# Fitting a nanobody to the helical face of MopB

A lone histidine supplied the only aromatic ring at this site on MopB, a molybdenum-pterin-binding protein from Pseudomonadota. The surrounding helices mixed small alanines with long charged side chains.

Target sequence, possibly a single domain: MKSKVQFRLRIYRDESIAIGPGKIALLEAIAETGSISGAGRQLGMSYRRAWMLIDEMNRALASPAVNTATGGSHGGGTALTPVGEQLIKHYRAIESAARVAAAADISALTRLLAS

Starting nanobody: QVQLVESGGGSVQAGGSLRLSCAASGSTSSIYVMAWFRQAPGKGREGVAVISSGAYYADAVKGRFTISQDNAKNTLYLQMNSLKPEDTAMYYCAALTFVRRRGGGSTYPSYDYWGQGTQVTVSS

All structures were computed, and each swap's effect was judged from the modelled interface, without any measurement. Numbering is sequential along each chain and follows no antibody scheme. Swaps were always in the nanobody, made on the best design so far, called the reference.

## Round 1

Arg101Thr shortened a CDR3 residue that only grazed target Glu32. The predicted effect was neutral. Threonine grazed the same glutamate, suggesting that the arginine's charge had contributed little.

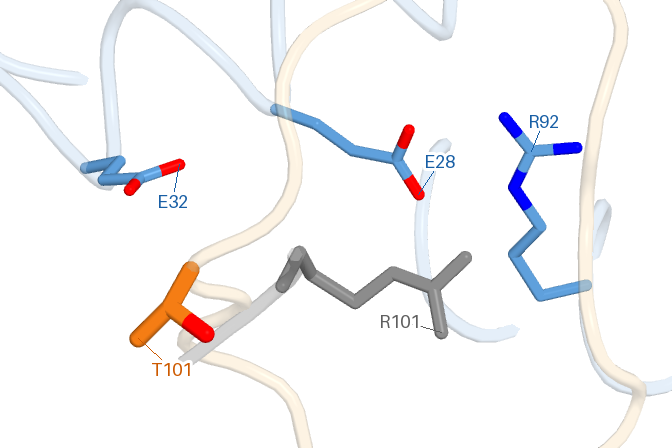
Arg101Thr near target Glu28, Glu32 and Arg92, with the old side chain gray, the new one orange and target residues blue. In every panel, a dashed line is a polar contact in that particular model; the text goes by what most predictions agree on, which may be fewer bonds.

## Round 2

Tyr32Gln + Val50Lys + Tyr56His + Gly105Asp touched all three loops. Tyr32 had rested against target Lys89 and Arg92, Val50 against Ser96 and Val100, and Tyr56 against Ala97; Gly105 had no steady partner. Predicted affinity was far lower, and no reliable pose emerged. Making three packing residues more polar probably weakened the interface, though no single swap could be blamed.

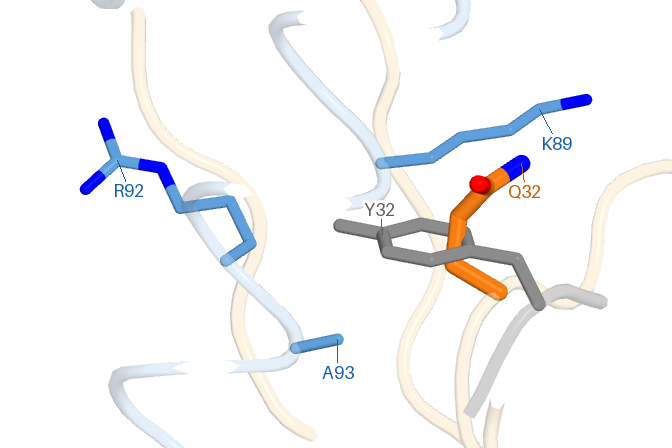
Tyr32Gln beside target Lys89, Arg92 and Ala93.

## Round 3

Ser106Glu added a charge at a CDR3 position with no lasting target contact. Predicted affinity was essentially unchanged. The glutamate found no partner either.

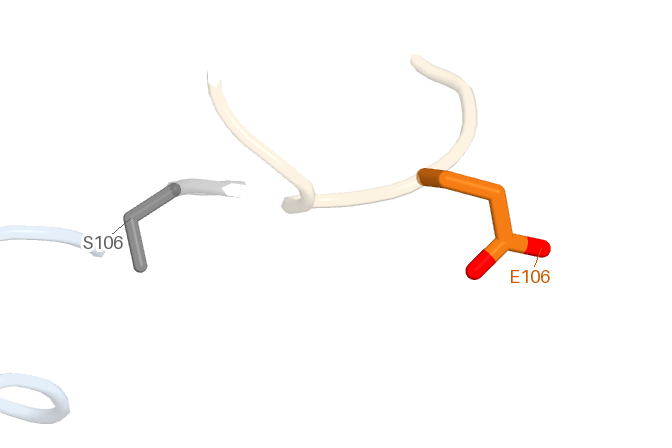
Ser106Glu, with no target residue close enough to draw.

## Round 4

Tyr56Trp enlarged the CDR2 ring lying on target Ala97. This variant underperformed badly in silico and could not be placed with confidence. As a lone swap, it showed that position 56 was sensitive. Tyrosine may have fitted this patch in a way that an indole, bulkier and lacking the hydroxyl, could not.

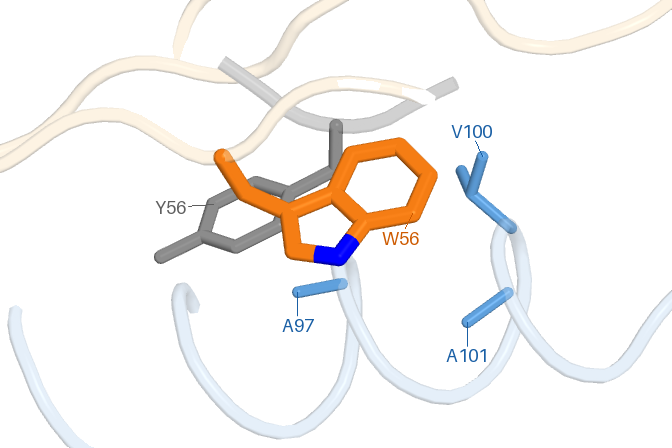
Tyr56Trp with target Ala97, Val100 and Ala101.

## Round 5

Ser53Thr + Ala58Thr + Leu96Gly + Gly104Ser altered peripheral contacts. The first three residues had brushed target His90, Val100 and Ser96, respectively, while Gly104 had no regular contact. The predicted effect was strongly negative, leaving the pose uncertain. Such faint contacts did not explain the loss; a glycine at the base of CDR3 might have loosened the loop.

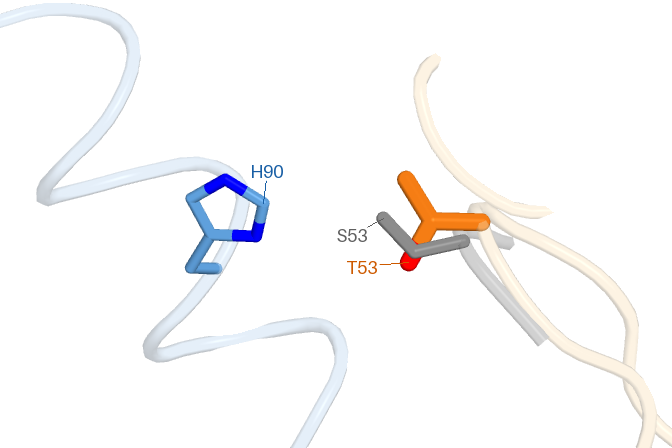
Ser53Thr next to target His90.

## Round 6

Thr107Asp replaced a CDR3 residue that had no steady hold on the target. The variant performed on a par with the reference in silico. Aspartate packed against target Lys4 and formed a salt bridge with it, but exposed ion pairs often barely repay the cost of shedding water.

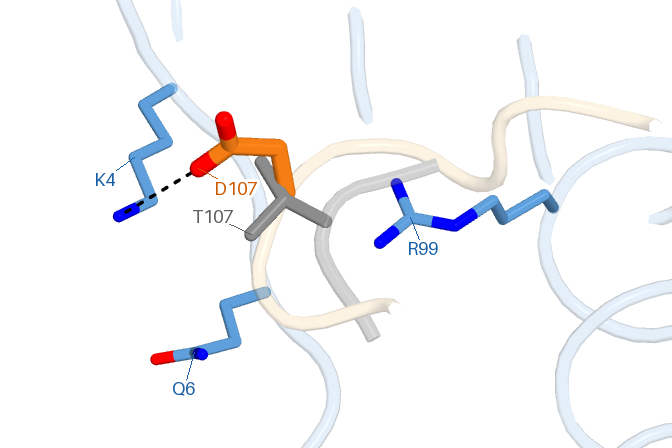
Thr107Asp with target Lys4, Gln6 and Arg99.

## Round 7

Gly104Phe put a large ring where CDR3 had made no consistent contact. Predicted affinity stayed about level, although phenylalanine reached target Ala29, Glu32, Gln42 and Leu43. Perhaps the cost of ordering a flexible, glycine-rich loop offset the new packing.

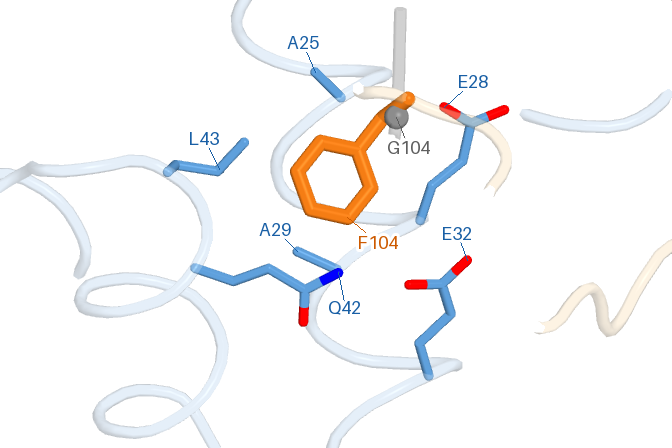
Gly104Phe among target Ala29, Glu32, Gln42 and Leu43.

## Round 8

Val99Pro + Arg101Gln + Ser106Asn + Tyr111Lys reworked CDR3. Val99 and Arg101 had skimmed target Glu32, Tyr111 had skimmed Ser96, and Ser106 had no stable partner. The combination underperformed in silico, and the pose shifted. Pro99 packed on target Ala31, Gln101 just reached it, and neither Asn106 nor Lys111 held a contact. Since positions 101 and 106 had tolerated other swaps, the proline's backbone constraint or the lost tyrosine seemed likelier causes.

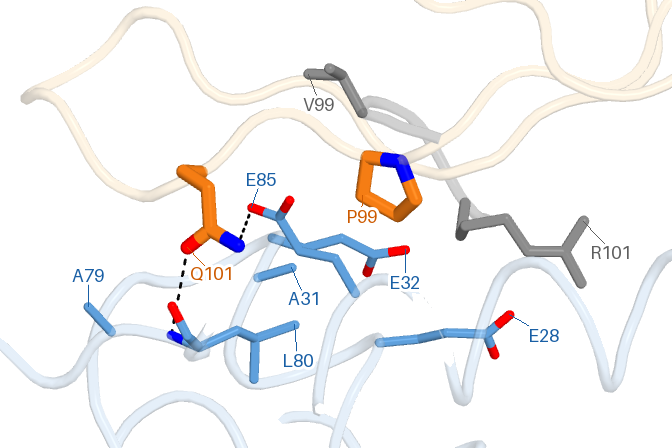
Arg101Gln and Val99Pro near target Ala31 and Glu32.

## Round 9

Ser52Tyr enlarged a CDR2 residue that scarcely reached target Ala93. The predicted effect was positive, and this design replaced the starting nanobody as the reference. Tyrosine packed against target Lys89, His90 and Ala93 and hydrogen-bonded to His90, while binder Val50 gained contact with Ala97. The ring apparently filled space that serine had left empty, with a polar tip suited to the histidine.

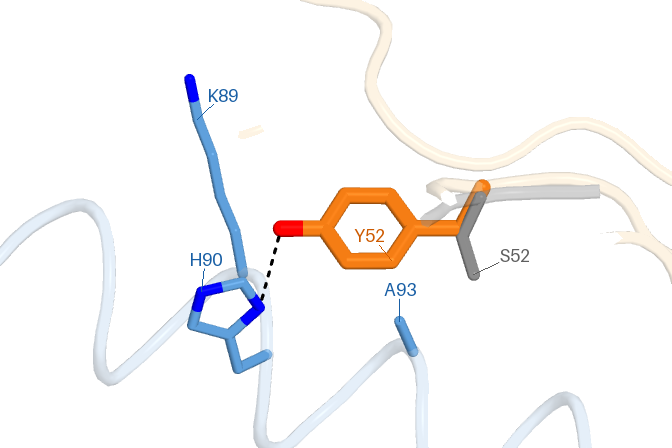
Ser52Tyr against target Lys89, His90 and Ala93.

## Round 10

Tyr52Leu + Tyr56Lys + Tyr108Phe + Tyr111Ser replaced four tyrosines. In the reference, Tyr52 held the target's His90 patch, Tyr56 covered Ala97, Tyr108 leaned on Lys4, and Tyr111 hydrogen-bonded to Ser96. The result was far lower predicted affinity and no dependable pose. Losing three rings and the groups behind two hydrogen bonds was a plausible cause, though their shares could not be separated.

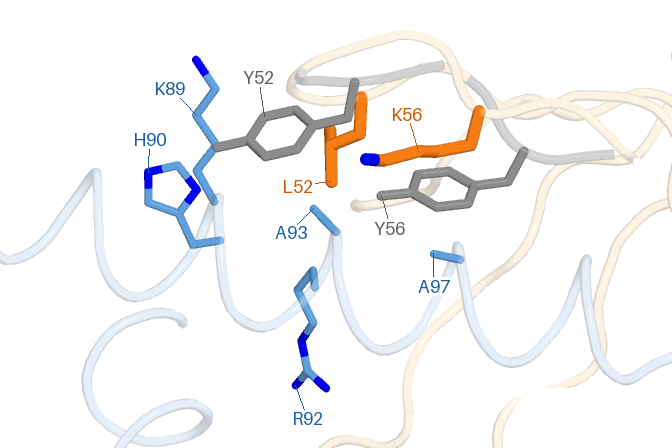
Tyr52Leu and Tyr56Lys with target Lys89, His90, Ala93 and Ala97.

## Round 11

The swaps were Tyr32Phe + Tyr52Ser + Leu96Glu + Phe98Leu. Tyr32 had lain on target Lys89 and Arg92, Tyr52 had engaged the His90 patch, and Leu96 had brushed Arg92 and Ser96. Phe98 had spanned target Ala31, Leu80, Glu85, Ile88 and Lys89.

The predicted effect was negative. Phe32 kept both contacts, Glu96 hydrogen-bonded to target Ser96, and Leu98 retained only Ile88 and Lys89. Ser52 hardly reached Ala93, and binder Val50 lost Ala97. Undoing the gain from round 9 probably accounted for at least part of the drop.

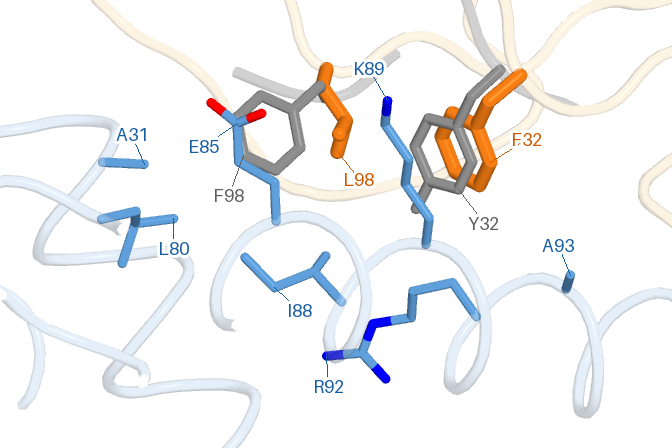
Phe98Leu and Tyr32Phe with target Glu85, Ile88, Lys89 and Arg92.

## Round 12

Phe98Leu was tried alone, trimming the ring that stretched from target Ala31 and Leu80 to Glu85, Ile88 and Lys89. It outperformed the reference in silico and took its place. Leucine kept only the last three partners, but binder Tyr52 gained a hydrogen bond to the His90 backbone, and binder Arg100 packed on target Glu28. The smaller side chain may have let the nanobody seat better, which also made it an unlikely culprit in round 11.

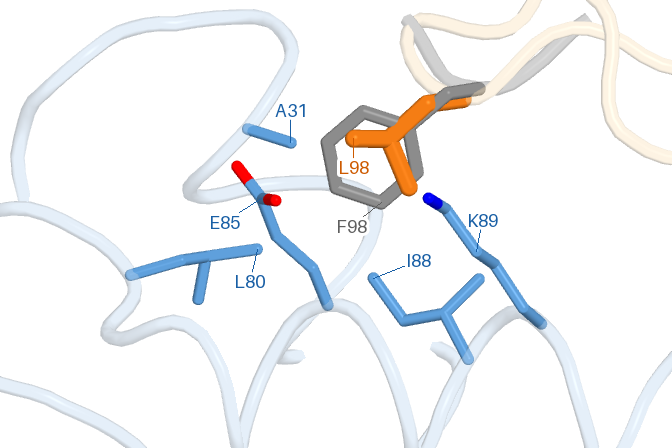
Phe98Leu with target Ala31, Leu80, Glu85, Ile88 and Lys89.

## Round 13

Val50Asn + Tyr56Phe + Tyr57Phe + Ser106Pro fell mainly on CDR2. Val50 had packed on target Ser96 and Val100, and Tyr56 on Ala97. Tyr57 had lightly touched Val100 and Ala101, and Ser106 had grazed Gln6. Predicted affinity was much lower, with no trustworthy pose. A polar amide against target Val100 could have been costly, as could the missing hydroxyls or a stiffened CDR3.

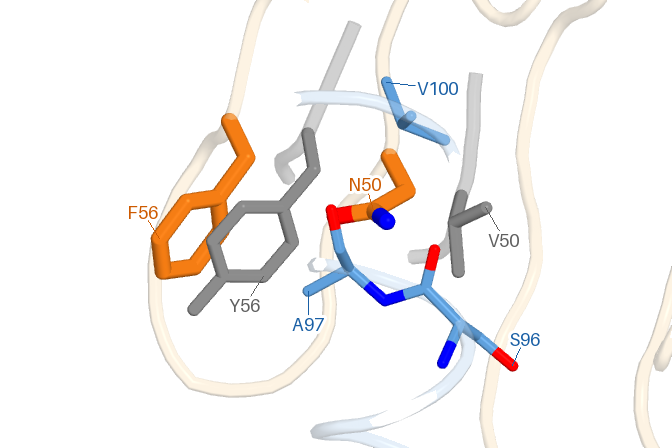
Val50Asn and Tyr56Phe over target Ser96, Ala97 and Val100.

## Round 14

Tyr32Phe + Leu96Arg + Tyr108His + Ser110Val changed CDR1 and CDR3. Tyr32 had packed on target Lys89 and Arg92, Leu96 had skimmed Arg92 and Ser96, Tyr108 had rested on Lys4 and Arg99, and Ser110 had no steady contact. Predicted affinity was higher, and all four swaps entered the reference.

Phe32 preserved the packing, while His108 only brushed Arg99. Arg96 formed a salt bridge with target Glu28, despite lying near the like-charged Arg92. Binder Arg100 gave up that same arrangement and packed on Glu32 instead. Val110 settled on target Glu95 and Ser96, and binder Tyr111 added packing on Ser96. The rearranged arginines and extra packing were plausible sources of the gain, but none was tested alone.

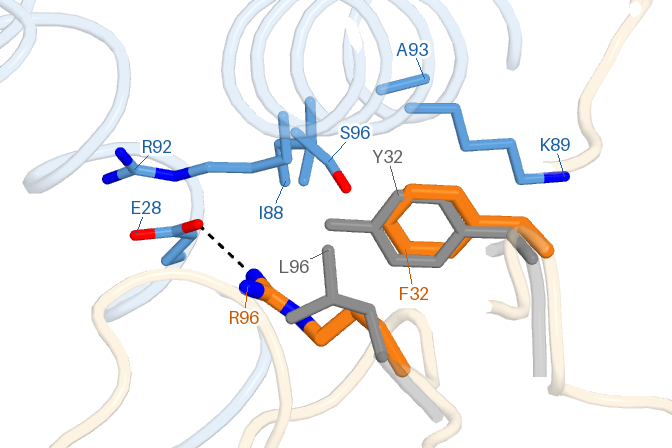
Tyr32Phe and Leu96Arg with target Glu28, Lys89, Arg92 and Ser96.

## Round 15

The next set was Tyr57Lys + Ala58Ile + Arg96Glu + Tyr111Leu. Tyr57 and Ala58 had sat at the fringe near target Val100, Arg96 had paired with Glu28, and Tyr111 had packed on and hydrogen-bonded to Ser96. The variant underperformed severely in silico, yielding no convincing pose. Charge reversal beside Glu28 and loss of the tyrosine both looked unfavorable. Glu96 had allowed a pose in round 11, however, so it may not have acted alone.

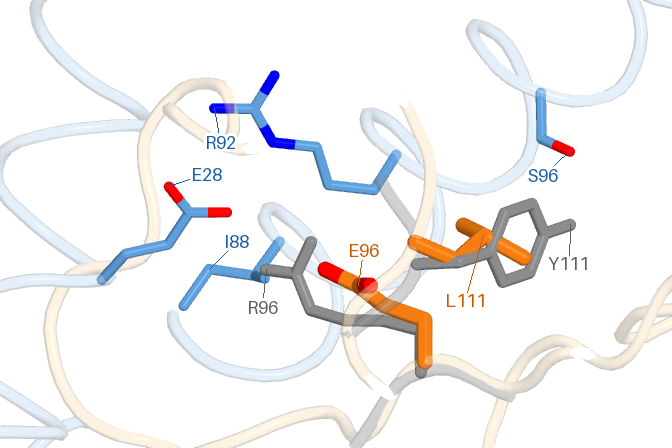
Arg96Glu and Tyr111Leu near target Glu28, Arg92 and Ser96.

## Round 16

Phe32Tyr + Val50Phe + Leu98Phe + His108Asn restored two original residues and introduced two new ones. Phe32 had contacted target Lys89 and Arg92, Val50 had met Ser96 and Val100, and Leu98 had met Glu85, Ile88 and Lys89; His108 had grazed Arg99. The predicted effect was sharply negative, and the pose was unresolved. Tyr32 and Phe98 had both supported earlier poses, so crowding by Phe50 was a reasonable but unproven suspect.

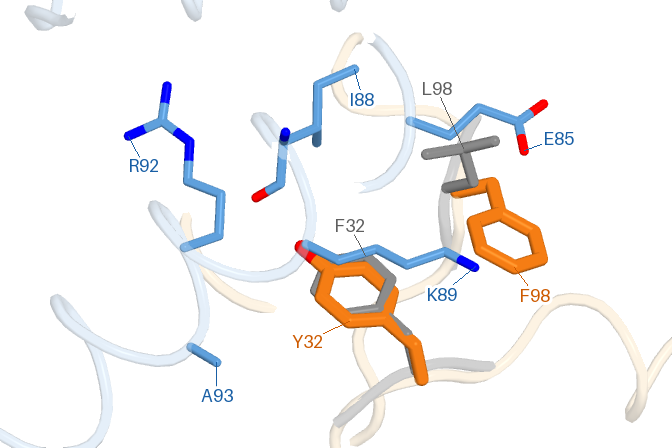
Phe32Tyr and Leu98Phe with target Glu85, Ile88, Lys89 and Arg92.

## What the predictions favor on MopB

The best design came from round 14 and carried Tyr32Phe + Ser52Tyr + Leu96Arg + Phe98Leu + Tyr108His + Ser110Val. It far outperformed the starting nanobody in silico, with a confidently modelled interface.

Final nanobody: QVQLVESGGGSVQAGGSLRLSCAASGSTSSIFVMAWFRQAPGKGREGVAVIYSGAYYADAVKGRFTISQDNAKNTLYLQMNSLKPEDTAMYYCAARTLVRRRGGGSTHPVYDYWGQGTQVTVSS

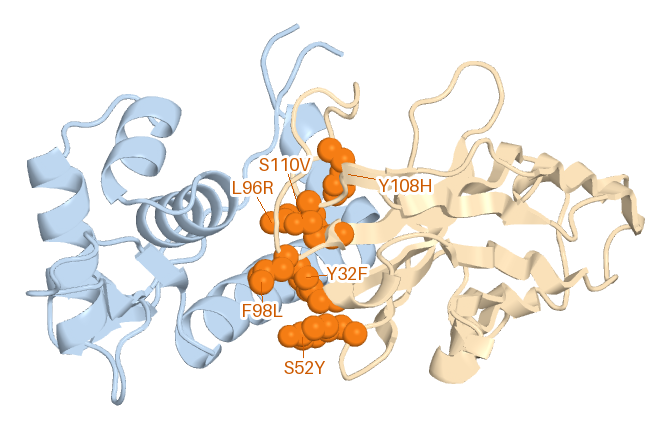
The final complex, with the target pale blue, the binder pale orange and side chains that differ from the start as orange spheres.

The predictions favored covering the target helix from Glu85 to Val100 with closely fitted side chains. Single swaps gave the clearest evidence: tyrosine at binder position 52 to pack and hydrogen-bond at target His90, leucine over phenylalanine at 98 against Ile88 and Lys89, and tyrosine over tryptophan at 56 on Ala97.

Less direct evidence supported an aromatic ring at binder position 32 across target Lys89 and Arg92, a compact hydrophobic residue at 50 against Val100, and Val110 and Tyr111 around target Ser96. The target's acidic edge appeared to suit arginine, with binder Arg96 bridging to Glu28 and Arg102 to Glu32.

The changes to avoid, mostly judged from grouped swaps, were polar or bulky residues at binder position 50, replacement of Tyr52, Tyr56 or Tyr111, and an acid facing target Glu28. Single swaps at binder positions 101, 104, 106 and 107 brought no clear predicted benefit, even when they added contacts.